# Editing a nanobody against an Agaricales SHSP domain

The target is a small heat shock protein (SHSP) domain-containing protein from Agaricales fungi, and the sequence may cover just one domain.

Target sequence: MNCRADPSLYTLMVAALPPSITSDMVTISANKGDRLRINAQAWGGENAAHYEWQVSFPPRDVDLSRVQARFENGGLTVRVPRFSRW

Starting nanobody (VHH): QVQLQESGGGLVQPGGSLRLSCAASGFTLSEYRMSWVRQAPGEGREWVSDIQPKPEIKFYADSVKGRFTIARDNVKNTLYLLMDSLKSDDTAVYYCARRADSDYFFSFNYDHWGQGTQVTVSS

Backbone model:
Amino acid sequence: MNCRADPSLYTLMVAALPPSITSDMVTISANKGDRLRINAQAWGGENAAHYEWQVSFPPRDVDLSRVQARFENGGLTVRVPRFSRW
Amino acid sequence: QVQLQESGGGLVQPGGSLRLSCAASGFTLSEYRMSWVRQAPGEGREWVSDIQPKPEIKFYADSVKGRFTIARDNVKNTLYLLMDSLKSDDTAVYYCARRADSDYFFSFNYDHWGQGTQVTVSS
Repeated sequence: MNCRADPSLYTLMVAALPPSITSDMVTISANKGDRLRINAQAWGGENAAHYEWQVSFPPRDVDLSRVQARFENGGLTVRVPRFSRW
Repeated sequence: QVQLQESGGGLVQPGGSLRLSCAASGFTLSEYRMSWVRQAPGEGREWVSDIQPKPEIKFYADSVKGRFTIARDNVKNTLYLLMDSLKSDDTAVYYCARRADSDYFFSFNYDHWGQGTQVTVSS
């Protein structure tokens, strides 16, 4: 998983998820301020594909209630807005 | 006219379950990012969960992940919050809210709120 930091936005990128993973299998969770978890779980029991990532941000840098995700062709892009500093 | 009306709150024992409903009118629910937000007495509002319209992806605060499920019924134009394994810390007024304009990724404003429904978890 790659991360790009811009002044207003972090972009998290995951490529090459298997075709068995569709967007309805993606769940994103966050604590109250600085930690984001991404879960992708294919259906089909214990042998199904499972992916999990955790990312920590600087304190009070991001609004984890406004995260957006796009999912296309096995590529997952997660955008995490940063708070305005000024 | 956009309206959101929550229901399904109540008093429940720890470990119990509730289903909150939010009936939407004046807009198509599945075209907007929708949120559940809660407020405990004397505290600020706390984001709980979102459902994104395109693609449909569900978001949860870690404090509720694995216990709460956001869902929608497009036929009934109704948003749900399915709450399992309730704890005393879940005691709050729960609000259904619509995020502004689904075509704009970084819309950070809620443009419409319901009146809230009280959830009380007490032993």

The site centres on two target strands, Val26 to Asn31 and Gln68 to Phe71, and the loop from Leu64 to Val67. The starting binder meets it with all three CDRs and several framework residues. Numbering is sequential along each chain rather than by an antibody scheme, and every edit is to the binder. All structures and binding outcomes here are computed, not measured.

## Arg99→Thr and Phe106→Tyr

On this prediction, Arg99→Thr with Phe106→Tyr would make binding much weaker than in the starting design, the initial reference. There, CDR3 Arg99 hydrogen-bonds to the backbone of target Ser65, while Phe106 rests against target Leu9, Arg79 and Pro81. The candidate cannot be placed reliably, and the effects of the two edits cannot be separated.

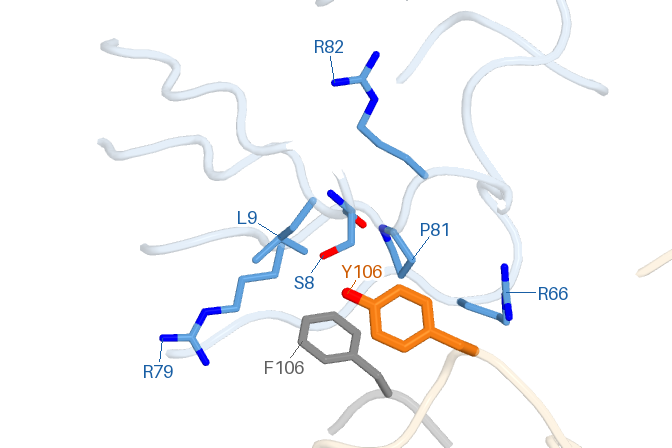
Phe106→Tyr overlaid on the reference pose near target Leu9, Arg79 and Pro81, with the old side chain gray, the new one orange and target residues blue. Dashes in these pictures mark polar contacts in a single prediction; the text counts only contacts that most of the models share.

## Ile57→Leu and Phe59→Leu

With Ile57→Leu and Phe59→Leu in place, the target is predicted to be engaged far worse than by the reference. In CDR2, Ile57 originally contacts target Ile28 and Ala69, and Phe59 covers target Ile28, Val67 and Gln68. No dependable complex emerges, although both positions remain hydrophobic, which suggests that shape matters.

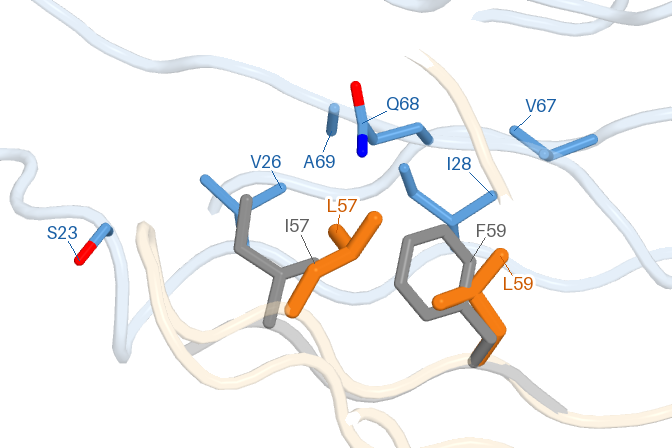
Ile57→Leu and Phe59→Leu overlaid on the reference pose near target Ile28, Val67 and Ala69.

## Gln52→Val and Phe105→Gln

The Gln52→Val, Phe105→Gln form is predicted to grip the target far less tightly, and its placement is uncertain. Valine cannot reproduce the hydrogen bond from CDR2 Gln52 to the backbone of target Ala69. Glutamine removes the CDR3 ring lying against target Gln68 and Arg79. Either loss could contribute.

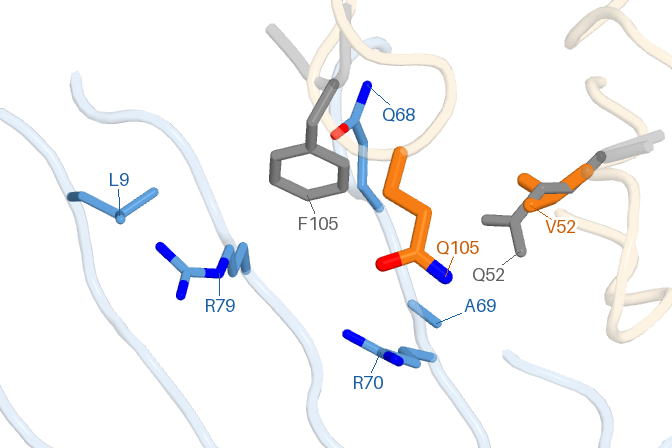
Gln52→Val and Phe105→Gln with target Gln68, Ala69 and Arg79.

## Phe59→Trp

With Phe59→Trp in place, the binder is predicted to fall far below the reference. The phenyl ring's fit against target Ile28, Val67 and Gln68 gives way to an unreliable model. The larger indole may not fit the available space.

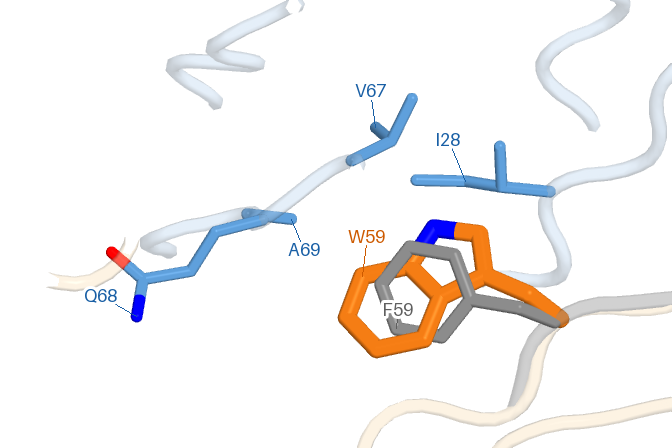
Phe59→Trp overlaid on the reference pose near target Ile28, Val67 and Gln68.

## Ser107→Trp and Phe108→Thr

On this prediction, Ser107→Trp with Phe108→Thr would make binding stronger, and the candidate becomes the reference. In CDR3, Ser107 has no consistent partner, whereas Trp107 grazes target Arg66 and Gln68. Phe108 leans on target Arg66, which Thr108 only brushes. Moving the aromatic bulk may suit the loop, but these faint contacts do not explain the gain.

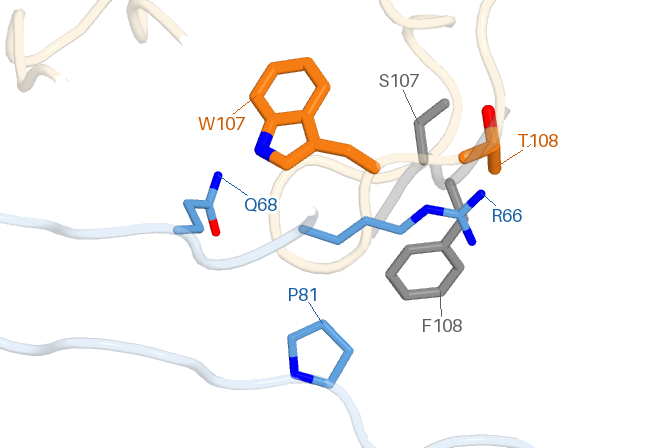
Ser107→Trp and Phe108→Thr with target Arg66, Gln68 and Pro81.

## Glu56→Arg and Ile57→Arg

With Glu56→Arg and Ile57→Arg in place, predicted engagement is far worse than by the reference, with no trustworthy arrangement. In CDR2, Glu56 only skims target Ser23 and Asp24, but Ile57 sits against nonpolar target Ile28 and Ala69. A long, charged side chain could be costly there.

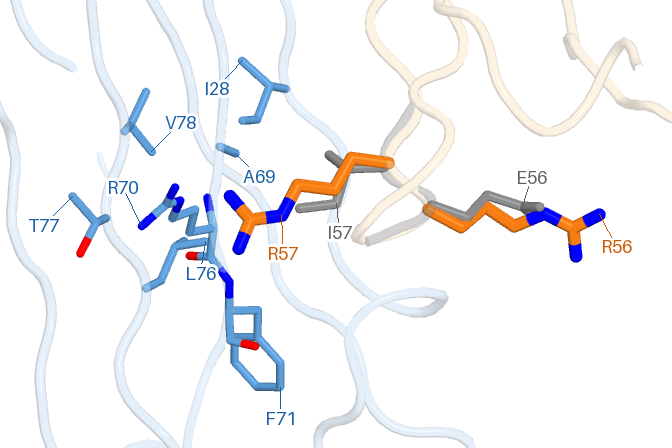
Glu56→Arg and Ile57→Arg overlaid on the reference pose near target Ile28, Ala69 and Arg70.

## Ile57→Trp and Thr108→Glu

The Ile57→Trp, Thr108→Glu form is expected to grip far less tightly and has no clear placement. Tryptophan may crowd target Ile28 and Ala69 where isoleucine fits. Glutamate replaces a light contact with target Arg66, and any charge attraction there fails to rescue the pair.

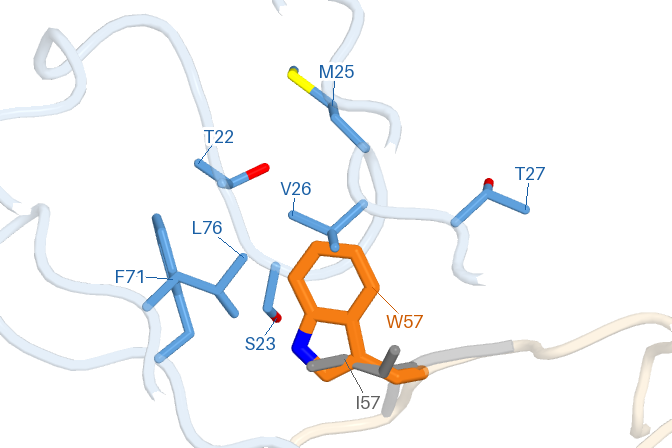
Ile57→Trp overlaid on the reference pose near target Ser23, Val26 and Phe71.

## Glu56→Lys

With Glu56→Lys in place, the binder is predicted to outperform the reference, and the edit is carried forward. Both side chains only skim target Ser23 and Asp24, but binder Ile57 gains packing against target Val26. Replacing a negative charge with a positive one near the aspartate plausibly helps CDR2 settle. This also casts suspicion on Ile57→Arg in the earlier arginine pair.

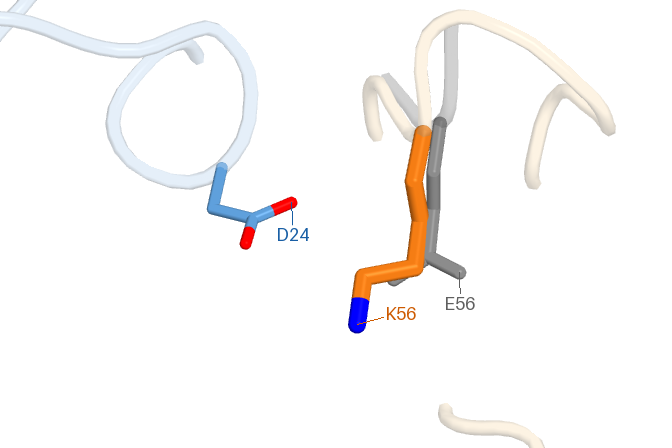
Glu56→Lys with target Asp24.

## Pro55→Ser

On this prediction, Pro55→Ser would make binding weaker, so the reference stands. The CDR2 proline rests against target Arg70, while serine finds no lasting partner. Binder Lys56 and Ile57 gain packing against target Asp24 and Ser23 respectively, apparently too little to compensate.

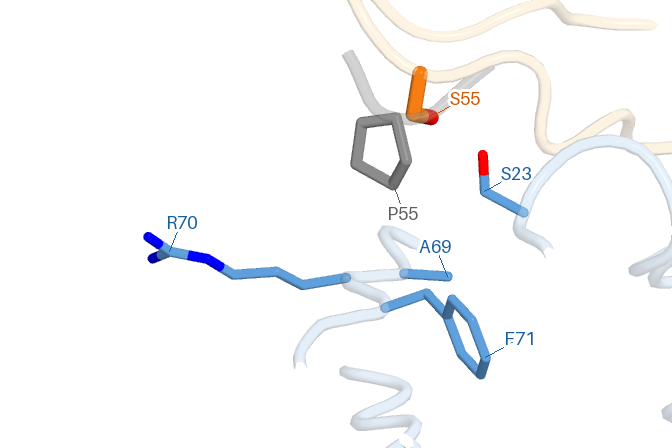
Pro55→Ser with target Ser23, Ala69, Arg70 and Phe71.

## Leu29→Phe and Pro55→Ser

With Leu29→Phe and Pro55→Ser in place, the target is predicted to be engaged better than by the reference, and both edits are carried forward. Ser55 trades proline's contact with target Arg70 for hydrogen bonds from its own backbone to target Ser23 and Asp24. Binder Lys58 adds bonds to the backbone of target Asp24 and Val26, and Ile57 meets target Ser23. Binder Asp62 loses bonds to target Ser29 and Asn31.

Because the serine edit alone is unfavorable, Leu29→Phe makes the difference in this background. Neither leucine nor phenylalanine at this CDR1 position keeps contact with the target, so the effect is presumably indirect, perhaps through loop conformation.

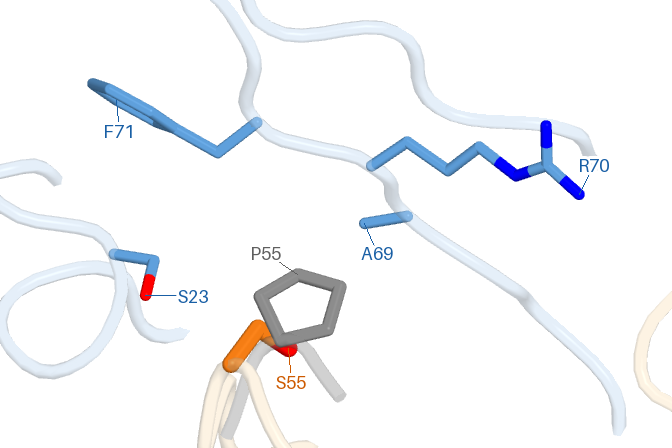
Pro55→Ser with target Ser23, Ala69, Arg70 and Phe71.

## Phe59→Pro and Arg99→Glu

The Phe59→Pro, Arg99→Glu form is predicted to grip far less tightly and yields no reliable complex. Proline removes a ring that now spans target Ile28, Val67, Gln68 and Ala69, and may distort the binder strand. Glutamate could relieve repulsion from target Arg66, but cannot donate arginine's hydrogen bond to target Ser65.

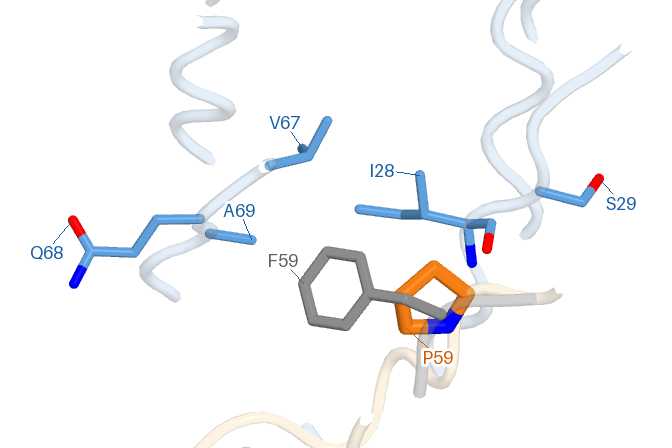
Phe59→Pro overlaid on the reference pose near target Ile28, Val67 and Ala69.

## Phe59→Leu

With Phe59→Leu alone, the binder underperforms the reference by a wide predicted margin. Leucine still reaches target Ile28 and Val67 but loses Gln68 and Ala69. A salt bridge from binder Glu46 to target Lys32 and a bond from binder Asp62 to target Ser29 do not compensate. The broad, flat ring appears necessary to cover this patch.

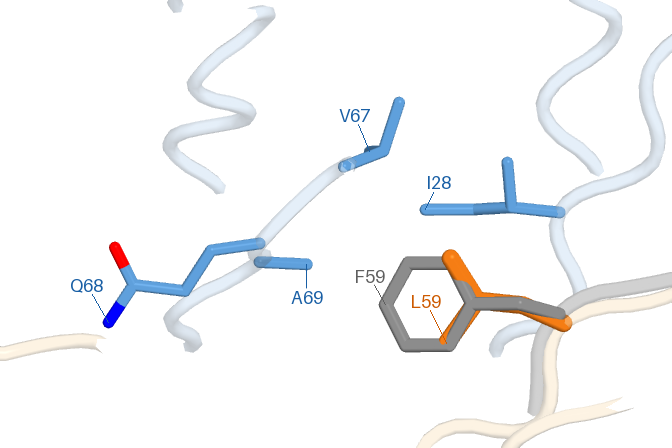
Phe59→Leu with target Ile28, Val67, Gln68 and Ala69.

## Arg99→Gly and Phe106→Ile

On this prediction, Arg99→Gly with Phe106→Ile would make binding weaker. Glycine loses the bond to target Ser65, and residue 106 leaves target Leu9, Gln68, Arg79 and Pro81 for Leu64 and Ser65. The binder shifts, separating its Arg33 and Phe59 from target Val67 and its Trp47 from target Ser65. New contacts, including a salt bridge from binder Asp62 to target Arg35, seem an inadequate exchange.

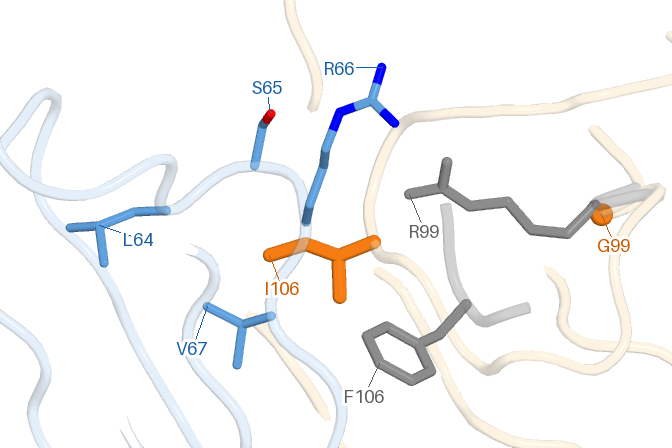
Arg99→Gly and Phe106→Ile near target Leu64 to Val67, with the reference binder overlaid on the new pose.

## Phe59→Val and Phe106→Asp

With Phe59→Val and Phe106→Asp in place, modelled engagement is far worse than by the reference. Valine retains only target Ile28, and aspartate holds none of Phe106's partners. Binder Ser55 and Lys58 also lose bonds to the target backbone around Asp24 and Val26. Removing both rings seems to loosen the interface beyond the edited sites.

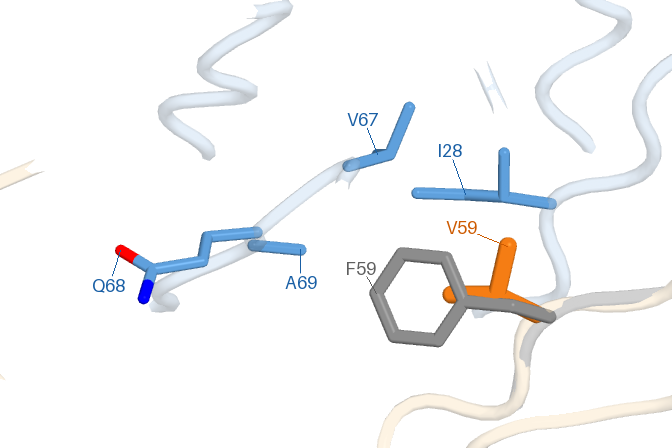
Phe59→Val with target Ile28, Val67, Gln68 and Ala69.

## Arg33→Tyr and Trp107→Asn

The Arg33→Tyr, Trp107→Asn form is predicted to grip less tightly. In CDR1, tyrosine exchanges arginine's bond to the backbone of target Val67 for packing against target Gln68. Trp107 by now lies against target Arg66 and Pro81, and asparagine holds neither, though binder Thr108 picks up the arginine. Either the lost bond or the lost ring could be responsible.

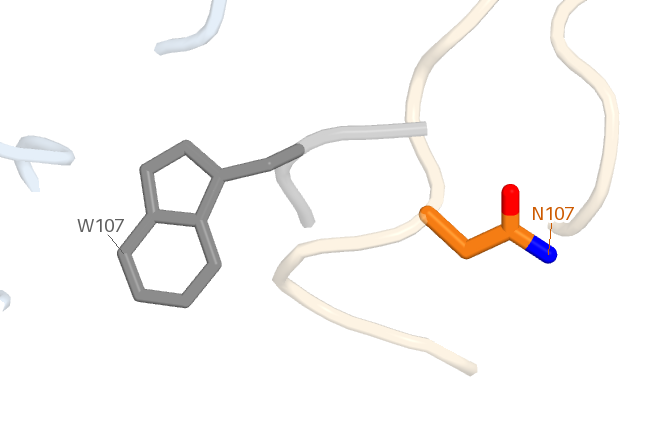
Trp107→Asn with the reference binder overlaid on the new pose and no target residue near enough to draw.

## Arg33→Trp and Gln52→Ala

With Arg33→Trp and Gln52→Ala in place, the binder is predicted to underperform the reference severely and cannot be positioned with confidence. The original side chains bond to the backbone of target Val67 and Ala69. Replacing both probably removes neighboring anchors, and tryptophan may add crowding.

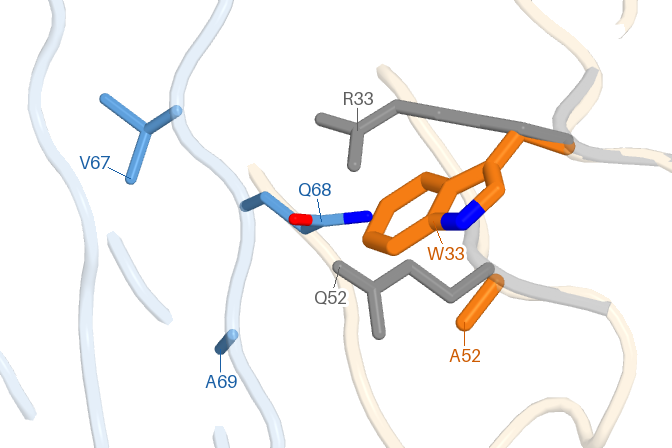
Arg33→Trp and Gln52→Ala overlaid on the reference pose near target Val67, Gln68 and Ala69.

## Arg99→Thr

On this prediction, Arg99→Thr alone would make binding weaker. Threonine loses the bond to target Ser65, and binder Trp107 comes away from target Arg66, although binder Asp62 regains bonds to target Ser29 and Asn31. Arginine's reach appears worth the cost of sitting near the target's positive Arg66.

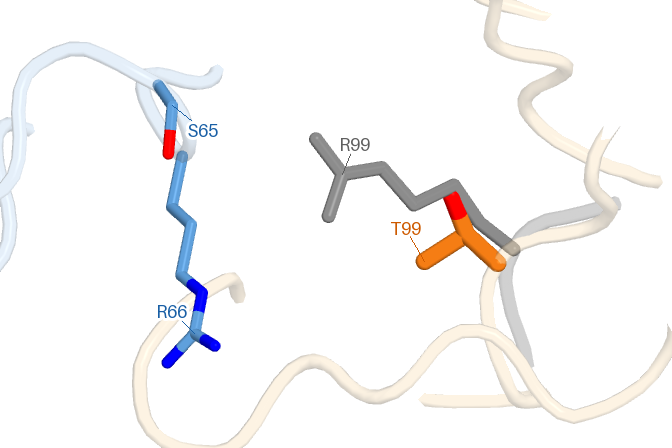
Arg99→Thr with target Ser65 and Arg66.

## Gln52→Ser

With Gln52→Ser in place, the target is predicted to be engaged worse than by the reference. Serine is polar but seems too short to keep glutamine's bond to the backbone of target Ala69. Polar contacts gained elsewhere, with target Ser29, Lys32 and Gln68, do not make up the difference.

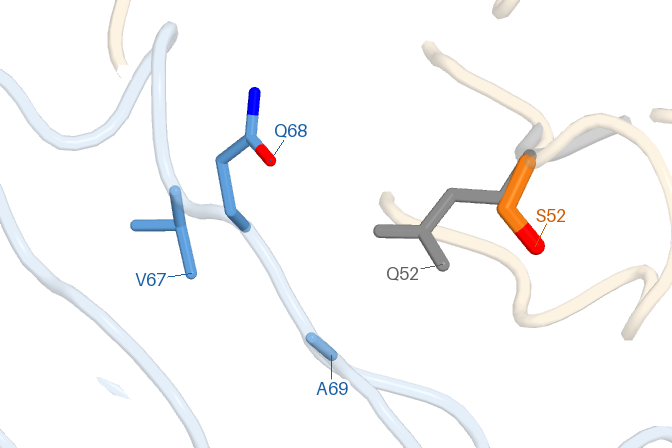
Gln52→Ser with target Val67, Gln68 and Ala69.

## Ser55→Met and Asn109→Ser

The Ser55→Met, Asn109→Ser form is predicted to grip less tightly. Methionine keeps the backbone-mediated bonds to target Ser23 and Asp24 and adds packing against target Ser23 and Arg70. In CDR3, Asn109's hydrogen bond to target Arg66 fades to a glancing contact. That loss is a plausible cause, though neither edit is tested alone.

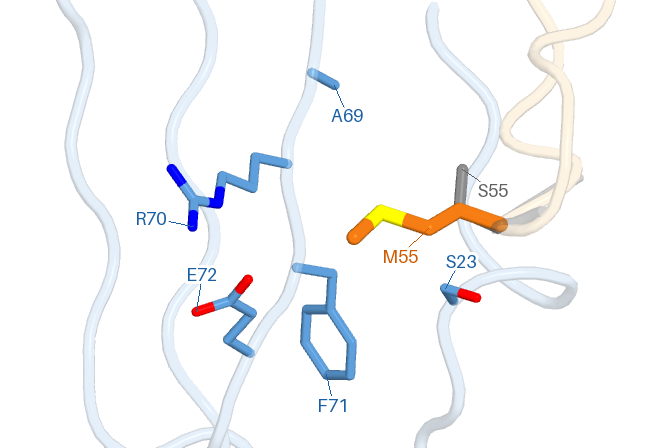
Ser55→Met with target Ser23, Arg70 and Phe71.

## What the predictions favor

The best design is the candidate that adds Leu29→Phe and Pro55→Ser to Glu56→Lys, Ser107→Trp and Phe108→Thr. Its interface is confidently modelled, and it is predicted to bind far better than the start.

Final sequence: QVQLQESGGGLVQPGGSLRLSCAASGFTFSEYRMSWVRQAPGEGREWVSDIQPKSKIKFYADSVKGRFTIARDNVKNTLYLLMDSLKSDDTAVYYCARRADSDYFFWTNYDHWGQGTQVTVSS

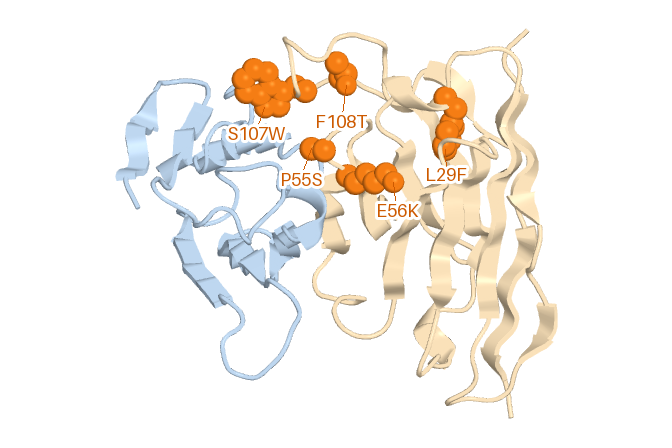
The whole final complex, with the target pale blue, the binder pale orange and side chains that differ from the start as orange spheres.

The predictions favor a binder that pairs backbone to backbone along target Asp24, Val26, Ile28 and Ala30, using its Ser55, Lys58, Tyr60 and Asp62. Within this stretch, lysine is preferred to glutamate at binder position 56, and Ser55 is favored only alongside Phe29.

The clearest side-chain preference is phenylalanine at binder position 59, where both leucine and tryptophan carry large predicted penalties. Long hydrogen-bond donors that reach the target backbone are also favored: Gln52 and Arg99 on the evidence of single edits, and Arg33 from paired edits only. Paired edits likewise support keeping the binder's branched, nonpolar Ile57, its aromatic Phe106 and Trp107 near target Pro81, and its polar Asn109 beside target Arg66.

The models discourage resizing Phe59, shortening the donors, placing bulk or charge at position 57, and stripping the rings from positions 106 and 107. Extra polar contacts made by the framework do not offset the central losses in these candidates.